# Mutating a minibinder against a Vibrio single-stranded DNA-binding protein

This site asks a binder to cover greasy and charged groups at once. On the target, a single-stranded DNA-binding protein from Vibrio, it spans a helix that mixes aromatic rings with lysines and glutamate, a loop carrying a phenylalanine, and a neighbouring strand. Burying the rings means also accommodating the polar groups beside them.

Target sequence: MRGINKIILVGYTGEAPSVHTFDDGSQSVEFSLATKDSWRNKTTGEQETITDWHRIKVKGKLAEFAGKYIQKGAPLYVEGKMKYRSFGEEGQRKTIAEVIVQGFDGKIELLPSGQSTPSPIESDNPLDFDDE

Starting binder, a helical design of 67 residues: GPPPRTFNEAYARYLDLLVRYFREKKGIDYSAAELDRRFDEGDAEFMRDAQPVYEEYMRLGDAVAAQ

Folding the sequences together gives this model.
Amino acid sequence: MRGINKIILVGYTGEAPSVHTFDDGSQSVEFSLATKDSWRNKTTGEQETITDWHRIKVKGKLAEFAGKYIQKGAPLYVEGKMKYRSFGEEGQRKTIAEVIVQGFDGKIELLPSGQSTPSPIESDNPLDFDDE
Amino acid sequence: GPPPRTFNEAYARYLDLLVRYFREKKGIDYSAAELDRRFDEGDAEFMRDAQPVYEEYMRLGDAVAAQ
């Protein structure tokens, strides 16, 4: 039986992307993408949020755009494939899940952030305040 | 034409330019899909052969980012 492997995410980046350049000059760009799911807790009446962090790896020519233009806190639309990497010795192997974005089958778009002082950050509780 | 609105649109236009470049300058009839696959493979010789159009690729990306 054949399956479908497609991941679609809309969220915000955490830290600025990590860029790796290979010997042939091609790049791989990695970053974390946060997606939020919210509901009202029926017991407490409070809004609850769960944030999931997804490891994104952009490969191929799209990596060059991702590395140059994606900044910390950027709102993104992402399409890719879920891939799993295992490493380590038998009995102590670790598995990392990654969303791979490359080629025509991948998609990565900067989402609009509005006018003036757009600040699409995950939170506004950093210690430094922007006094504007 | 209008500037590309997304990075994927910029990439697609870049591949269209490469299709013409290889046909006209190298005599090779690549499709866009084959070029896409070759970029995913990362073949060093292919990457070098595609280099002459690279500046247009970055110009297209700059146009997306300026929006």
């Amino acid at each position: 039986m054949r399956g479908i492997n497609k991941i679609i995410l809309v969220g915000y980046t955490g830290e600025a992307p990590s860029v790796h350049t290979f010997d042939d000059g091609s790049q791989s760009v990695e970053f974390s993408l946060a997606t939020k799911d919210s509901w009202r807790n029926k017991t407490t009446g409070e809004q609850e949020t769960i944030t999931d962090w997804h490891r994104i790896k952009v490969k191929g020519k799209l990596a060059e755009f991702a590395g140059k233009y994606i900044q910390k806190g950027a709102p993104l639309y992402v399409e890719g494939k879920m891939k799993y990497r295992s490493f380590g010795e038998e009995g102590q192997r670790k598995t990392i899940a990654e969303v791979i974005v490359q080629g025509f089958d991948g998609k990565i778009e900067l989402l609009p952030s509005g006018q003036s002082t757009p600040s699409p950050i995950e939170s506004d509780n950093p210690l430094d305040f922007d006094d504007e | 034409g209008p500037p590309p609105r997304t990075f994927n649109e910029a990439y697609a236009r870049y591949l269209d330019l490469l299709v013409r470049y290889f046909r006209e300058k190298k005599g090779i009839d690549y499709s866009a899909a084959e070029l896409d696959r070759r970029f995913d493979e990362g073949d060093a010789e292919f990457m070098r052969d595609a280099q002459p159009v690279y500046e247009e690729y970055m110009r297209l990306g700059d146009a997306v980012a300026a929006q």

All structures and outcomes here are model predictions, not experimental results. Each step mutates the best binder so far, called the reference, and is compared with it.

## Step 1: alanine 32 to methionine

The binder's Ala32, in helix 2, rests against target Phe104. If methionine is tested here, it should come out level with the reference, which stays. Met32 meets the same ring, and its extra length apparently adds nothing useful.

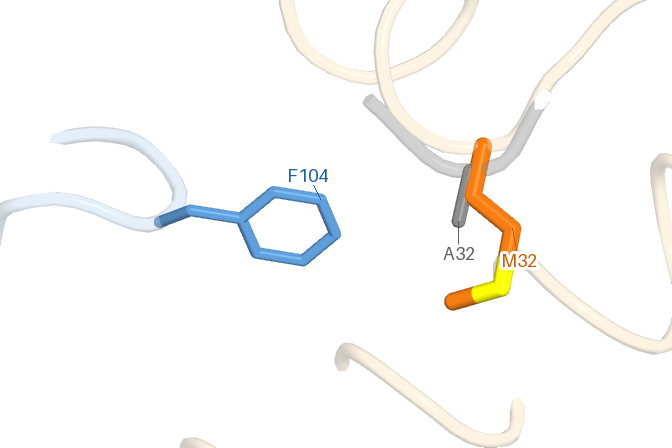
Alanine 32 to methionine beside target Phe104, with the old side chain gray, the new one orange and target residues blue. Dashes in these pictures mark polar contacts in a single prediction; the description keeps to bonds found in a majority of the models.

## Step 2: glycine 61 to valine

Binder Gly61, in helix 4, only grazes target Phe65 and Tyr69. The valine variant's predicted interaction loses strength against the reference. Val61 contacts both rings, but binder Ala10 loses target Phe65, and binder Tyr57 loses Glu64 and Phe65. The branched side chain probably props the surfaces apart.

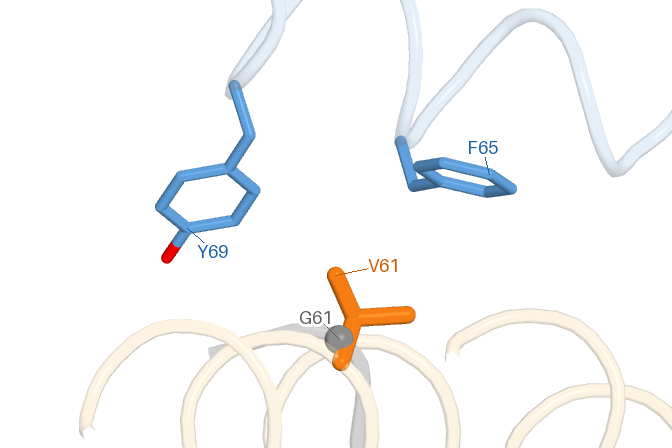
Glycine 61 to valine, with target Phe65 and Tyr69.

## Step 3: tyrosine 57 to leucine

Binder Tyr57, in helix 4, lies against target Lys61, Glu64 and Phe65 and hydrogen-bonds to the Lys61 backbone. Mutated to leucine, the binder is expected to bind less strongly. Leu57 still touches Lys61 and Phe65, but the hydrogen bond and the Glu64 contact disappear. Tyrosine's reach and hydroxyl both seem useful.

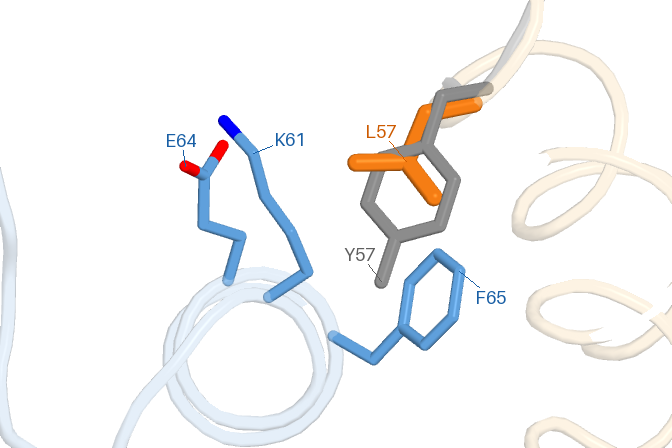
Tyrosine 57 to leucine, overlaid near target Lys61, Glu64 and Phe65.

## Step 4: phenylalanine 39 to valine

Phe39, in the binder's helix 2, leans on target Lys61. Set against the reference, the valine variant is a far weaker predicted binder. No reliable complex emerges. An aromatic face suits lysine's long hydrocarbon stem and positive tip, and valine probably cannot replace it.

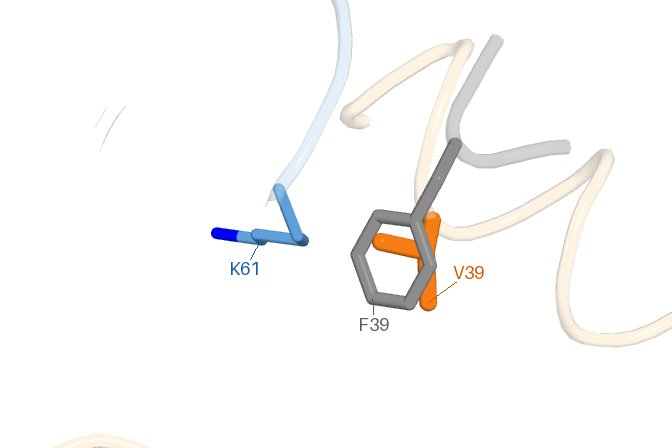
Phenylalanine 39 to valine, with target Lys61.

## Step 5: aspartate 36 to asparagine

Binder Asp36, in helix 2, sits against target Gly103 and Phe104 and hydrogen-bonds to the Phe104 backbone. With asparagine, the modelled binder holds the target more firmly and becomes the reference. Asn36 makes the same contacts, so they don't explain the gain. A neutral amide may simply cost less to bury against this loop than a carboxylate.

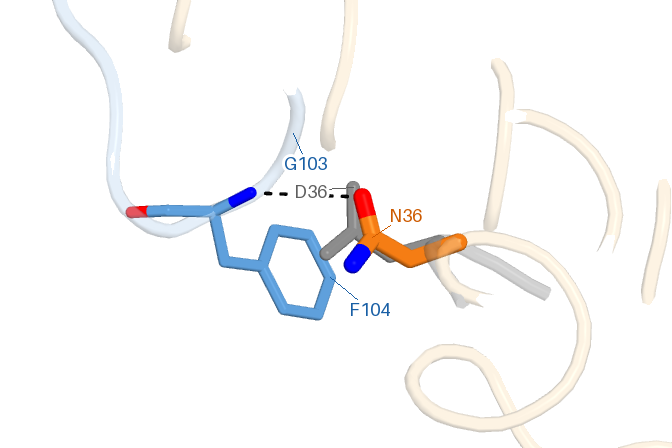
Aspartate 36 to asparagine, with target Gly103 and Phe104.

## Step 6: tyrosine 14 to tryptophan

Tyr14, in the binder's helix 1, also contacts target Lys61. If tryptophan is introduced, the predicted verdict for binding is impairment. Trp14 keeps that contact, and binder Tyr54 settles against target Glu64, so no lost contact accounts for the result. The larger ring may fit awkwardly around the lysine.

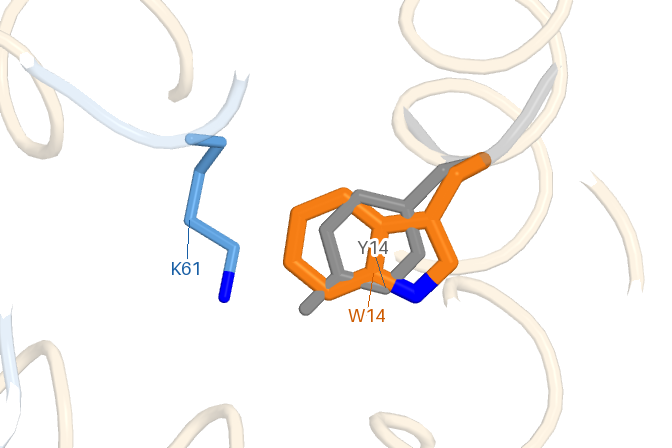
Tyrosine 14 to tryptophan, overlaid beside target Lys61.

## Step 7: alanine 44 to glutamine

Binder Ala44, in helix 3, touches target Asp24. Glutamine here should come out behind the reference. Gln44 still touches Asp24, and binder Tyr54 again meets target Glu64. The cause is unclear, though confining a flexible polar side chain without gaining a hydrogen bond could be costly.

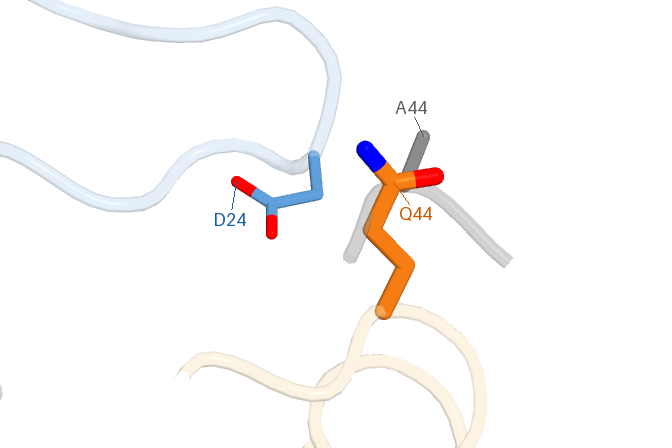
Alanine 44 to glutamine, with target Asp24.

## Step 8: aspartate 62 to methionine

Binder Asp62, in helix 4, forms a salt bridge with target Lys68 and hydrogen-bonds to Tyr69 through side chain and backbone. The methionine variant's computed interaction is weaker than the reference's. Met62 keeps only the backbone bond, and binder Tyr11 loses target Gly103. The carboxylate likely matters because it serves both the lysine and the tyrosine.

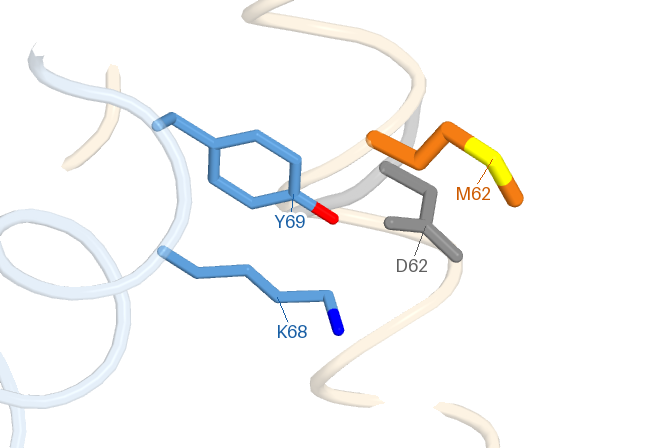
Aspartate 62 to methionine, with target Lys68 and Tyr69.

## Step 9: phenylalanine 7 to methionine

Phe7, in the binder's helix 1, nestles among target Phe65, Tyr69 and Leu110. Given methionine instead, the binder is predicted to bind much less strongly. The model finds no dependable placement for it. Being hydrophobic is apparently not enough, and this patch seems to need a broad, rigid ring.

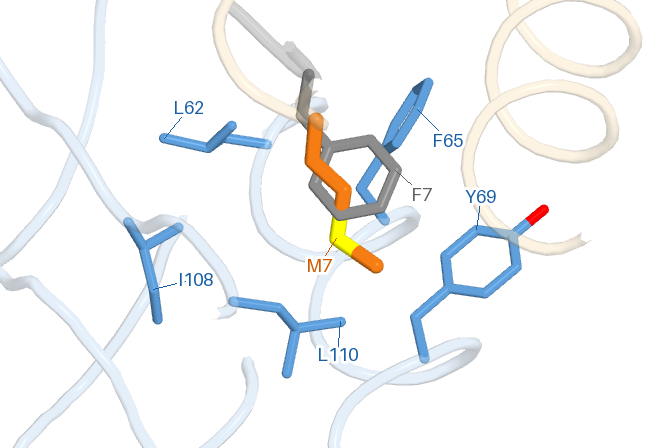
Phenylalanine 7 to methionine, with target Leu62, Phe65, Tyr69, Ile108 and Leu110.

## Step 10: alanine 65 to leucine

Binder Ala65, in helix 4, rests on target Tyr69. The leucine variant is a roughly equivalent predicted binder, and the reference stays. Leu65 keeps the Tyr69 contact, while binder Met58 trades target Lys68 for Phe65. There appears to be room for bulk, but little reward.

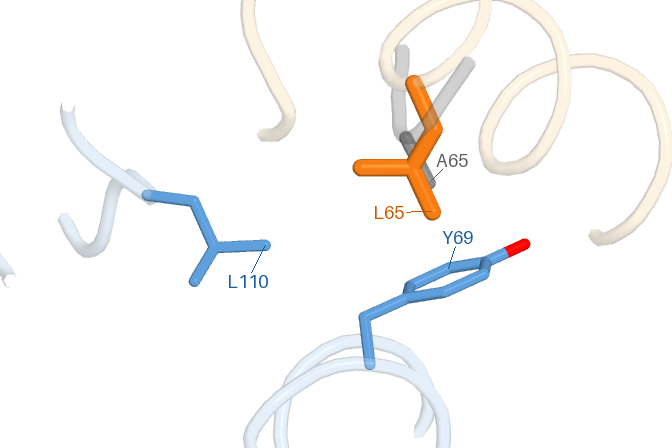
Alanine 65 to leucine, with target Tyr69 and Leu110.

## Step 11: leucine 15 to arginine

Leu15, in the binder's helix 1, covers part of target Phe104. With arginine, the modelled binder holds the target far less firmly. Its position on the target becomes uncertain. A long, charged side chain probably disrupts the nonpolar surface that receives the ring.

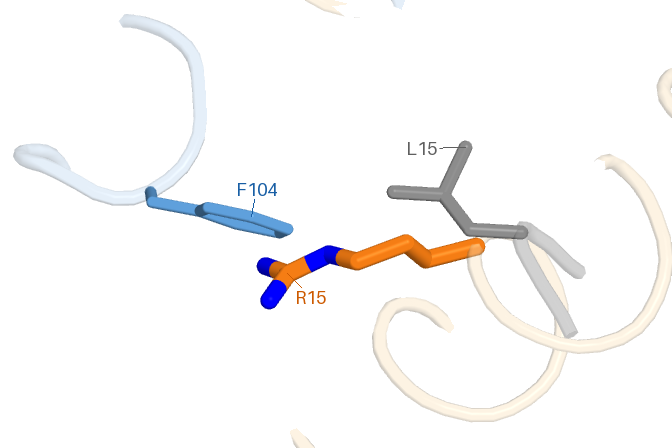
Leucine 15 to arginine, laid onto the reference pose beside target Phe104.

## Step 12: phenylalanine 39 to methionine

Binder Phe39, against target Lys61, now becomes methionine. The predicted verdict is severe impairment. Met39 still reaches Lys61, and binder Met58 gains target Phe65, but binder Tyr11, Ala44 and Met47 lose target Leu62, Asp24 and Ser26, respectively. Taken with the valine result, this suggests that the ring helps seat the wider interface.

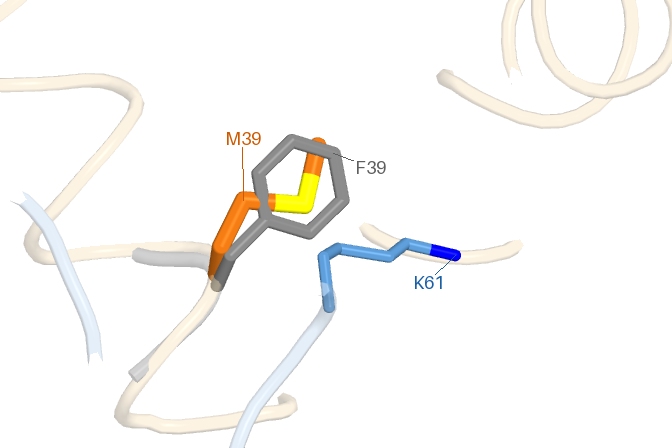
Phenylalanine 39 to methionine, overlaid beside target Lys61.

## Step 13: aspartate 40 to serine

Binder Asp40, in helix 2, lies against target Gln102. If serine is tested, it should fall behind the reference. Ser40 merely brushes Gln102 and Gly103, though binder Tyr54 gains contact with target Glu64. Serine is probably too short to engage this loop well.

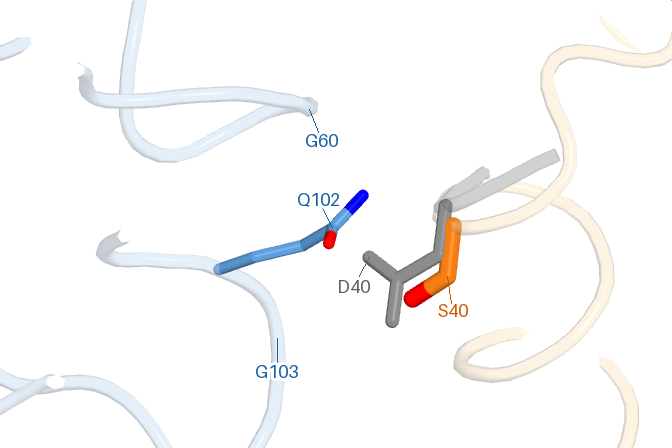
Aspartate 40 to serine, with target Gly60, Gln102 and Gly103.

## Step 14: valine 53 to leucine

Binder Val53, in the loop before helix 4, has no consistent target contact. The leucine variant's predicted interaction gains strength, making it the new reference. Leu53 has no consistent contact either, but binder Phe7 now touches target Glu109 and makes a backbone hydrogen bond with it, while binder Met58 reaches target Phe65. The effect looks indirect, perhaps through adjusted packing within the binder.

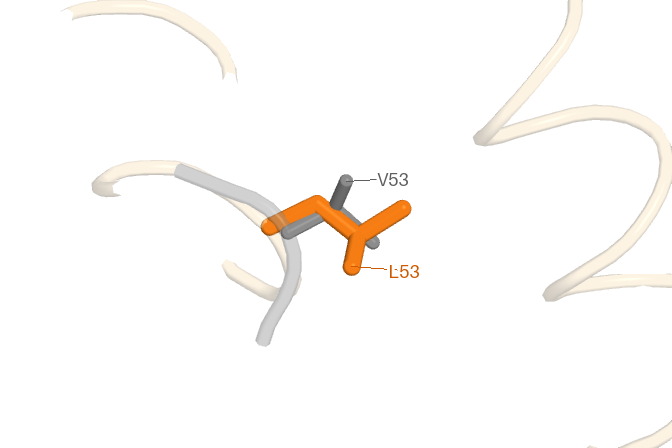
Valine 53 to leucine, with no target residue close enough to draw.

## Step 15: tyrosine 11 to glutamate

Tyr11, in the binder's helix 1, spans target Lys61, Leu62, Gly103 and Phe104. With glutamate substituted, the binder is expected to bind far less strongly. No trustworthy bound structure results. Despite the nearby lysine, losing the ring and placing a charge among nonpolar groups is probably too expensive.

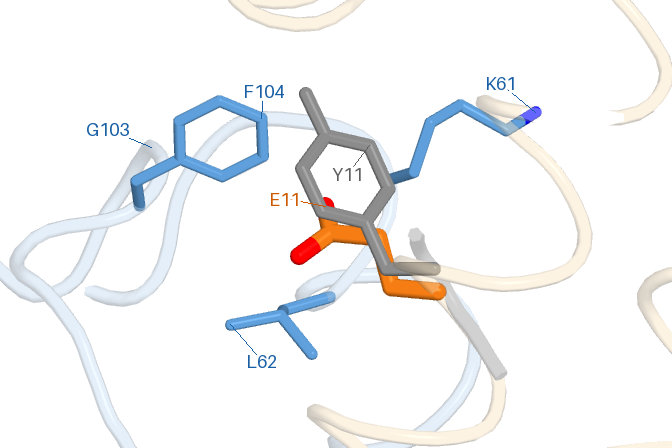
Tyrosine 11 to glutamate, with target Lys61, Leu62, Gly103 and Phe104.

## Step 16: tyrosine 54 to glutamine

In the current reference, binder Tyr54 in helix 4 only skims target Lys61 and Glu64. The glutamine variant is a stronger predicted binder and takes over as the reference. Gln54 hydrogen-bonds to both residues. Its amide can accept from lysine and donate to glutamate, which likely suits this pair better than a loosely placed ring.

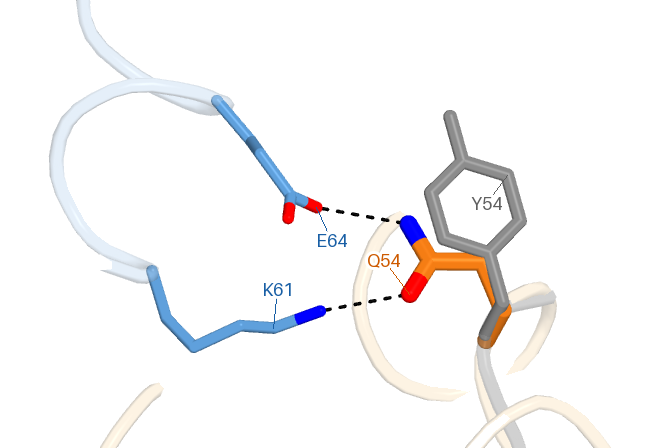
Tyrosine 54 to glutamine, with target Lys61 and Glu64.

## Step 17: threonine 6 to asparagine

Binder Thr6, just before helix 1, touches target Glu109. With asparagine, the modelled binder holds the target about as firmly, so the reference stays. Asn6 makes no lasting target contact, suggesting that the threonine's contact contributes little.

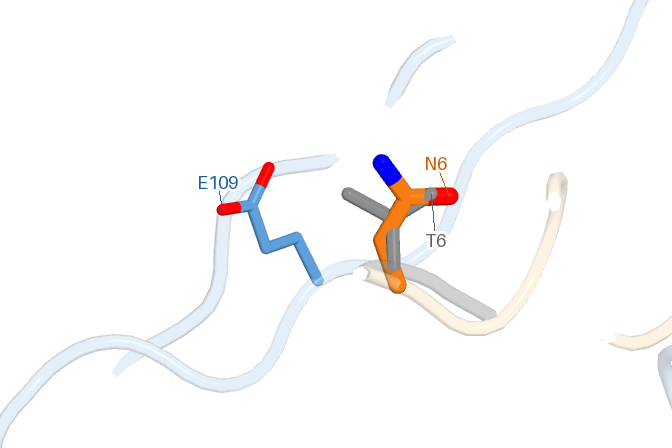
Threonine 6 to asparagine, with target Glu109.

## Step 18: tyrosine 57 to aspartate

Binder Tyr57 still contacts target Lys61, Glu64 and Phe65 and bonds to the Lys61 backbone. If aspartate is introduced, the predicted verdict is severe impairment. No convincing complex forms in the model. Aspartate lacks even leucine's nonpolar surface and may be repelled by Glu64.

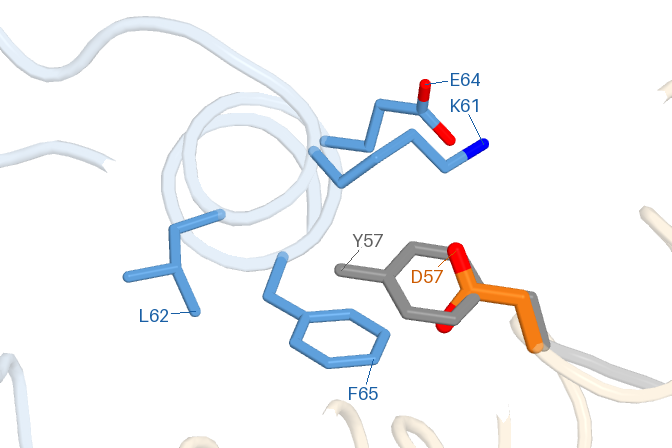
Tyrosine 57 to aspartate, laid onto the reference pose with target Lys61, Leu62, Glu64 and Phe65.

## The final design

The best design comes from step 16 and carries aspartate 36 to asparagine, valine 53 to leucine and tyrosine 54 to glutamine. It is predicted to bind far better than the starting binder, with a confidently modelled interface.

Final sequence: GPPPRTFNEAYARYLDLLVRYFREKKGIDYSAAELNRRFDEGDAEFMRDAQPLQEEYMRLGDAVAAQ

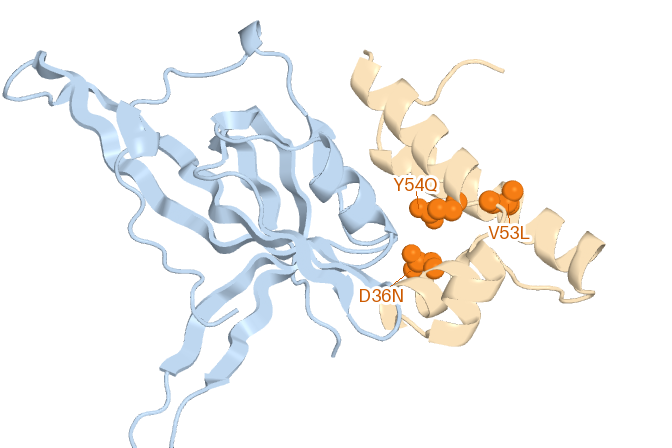
The whole final complex, with the target pale blue, the binder pale orange and the mutated side chains as orange spheres.

## What this target wants from a binder

The predictions favor an aromatic centre. Binder Phe7 fills the patch formed by target Phe65, Tyr69 and Leu110, while binder Tyr11, Tyr14, Phe39 and Tyr57 surround target Lys61. Binder Leu15 gives target Phe104 a nonpolar partner.

Around that centre, they favor well-matched polar groups: binder Asn36 at the target's Phe104 backbone, Asp40 at Gln102, Gln54 between Lys61 and Glu64, and Asp62 at Lys68 and Tyr69. Leucine at binder position 53 seems to help indirectly, and positions 6, 32 and 65 tolerate the replacements tried.

The predictions argue against aliphatic substitutes for the rings at binder positions 7, 39 and 57, charges at 11, 15 and 57, and added bulk at 14, 44 and 61.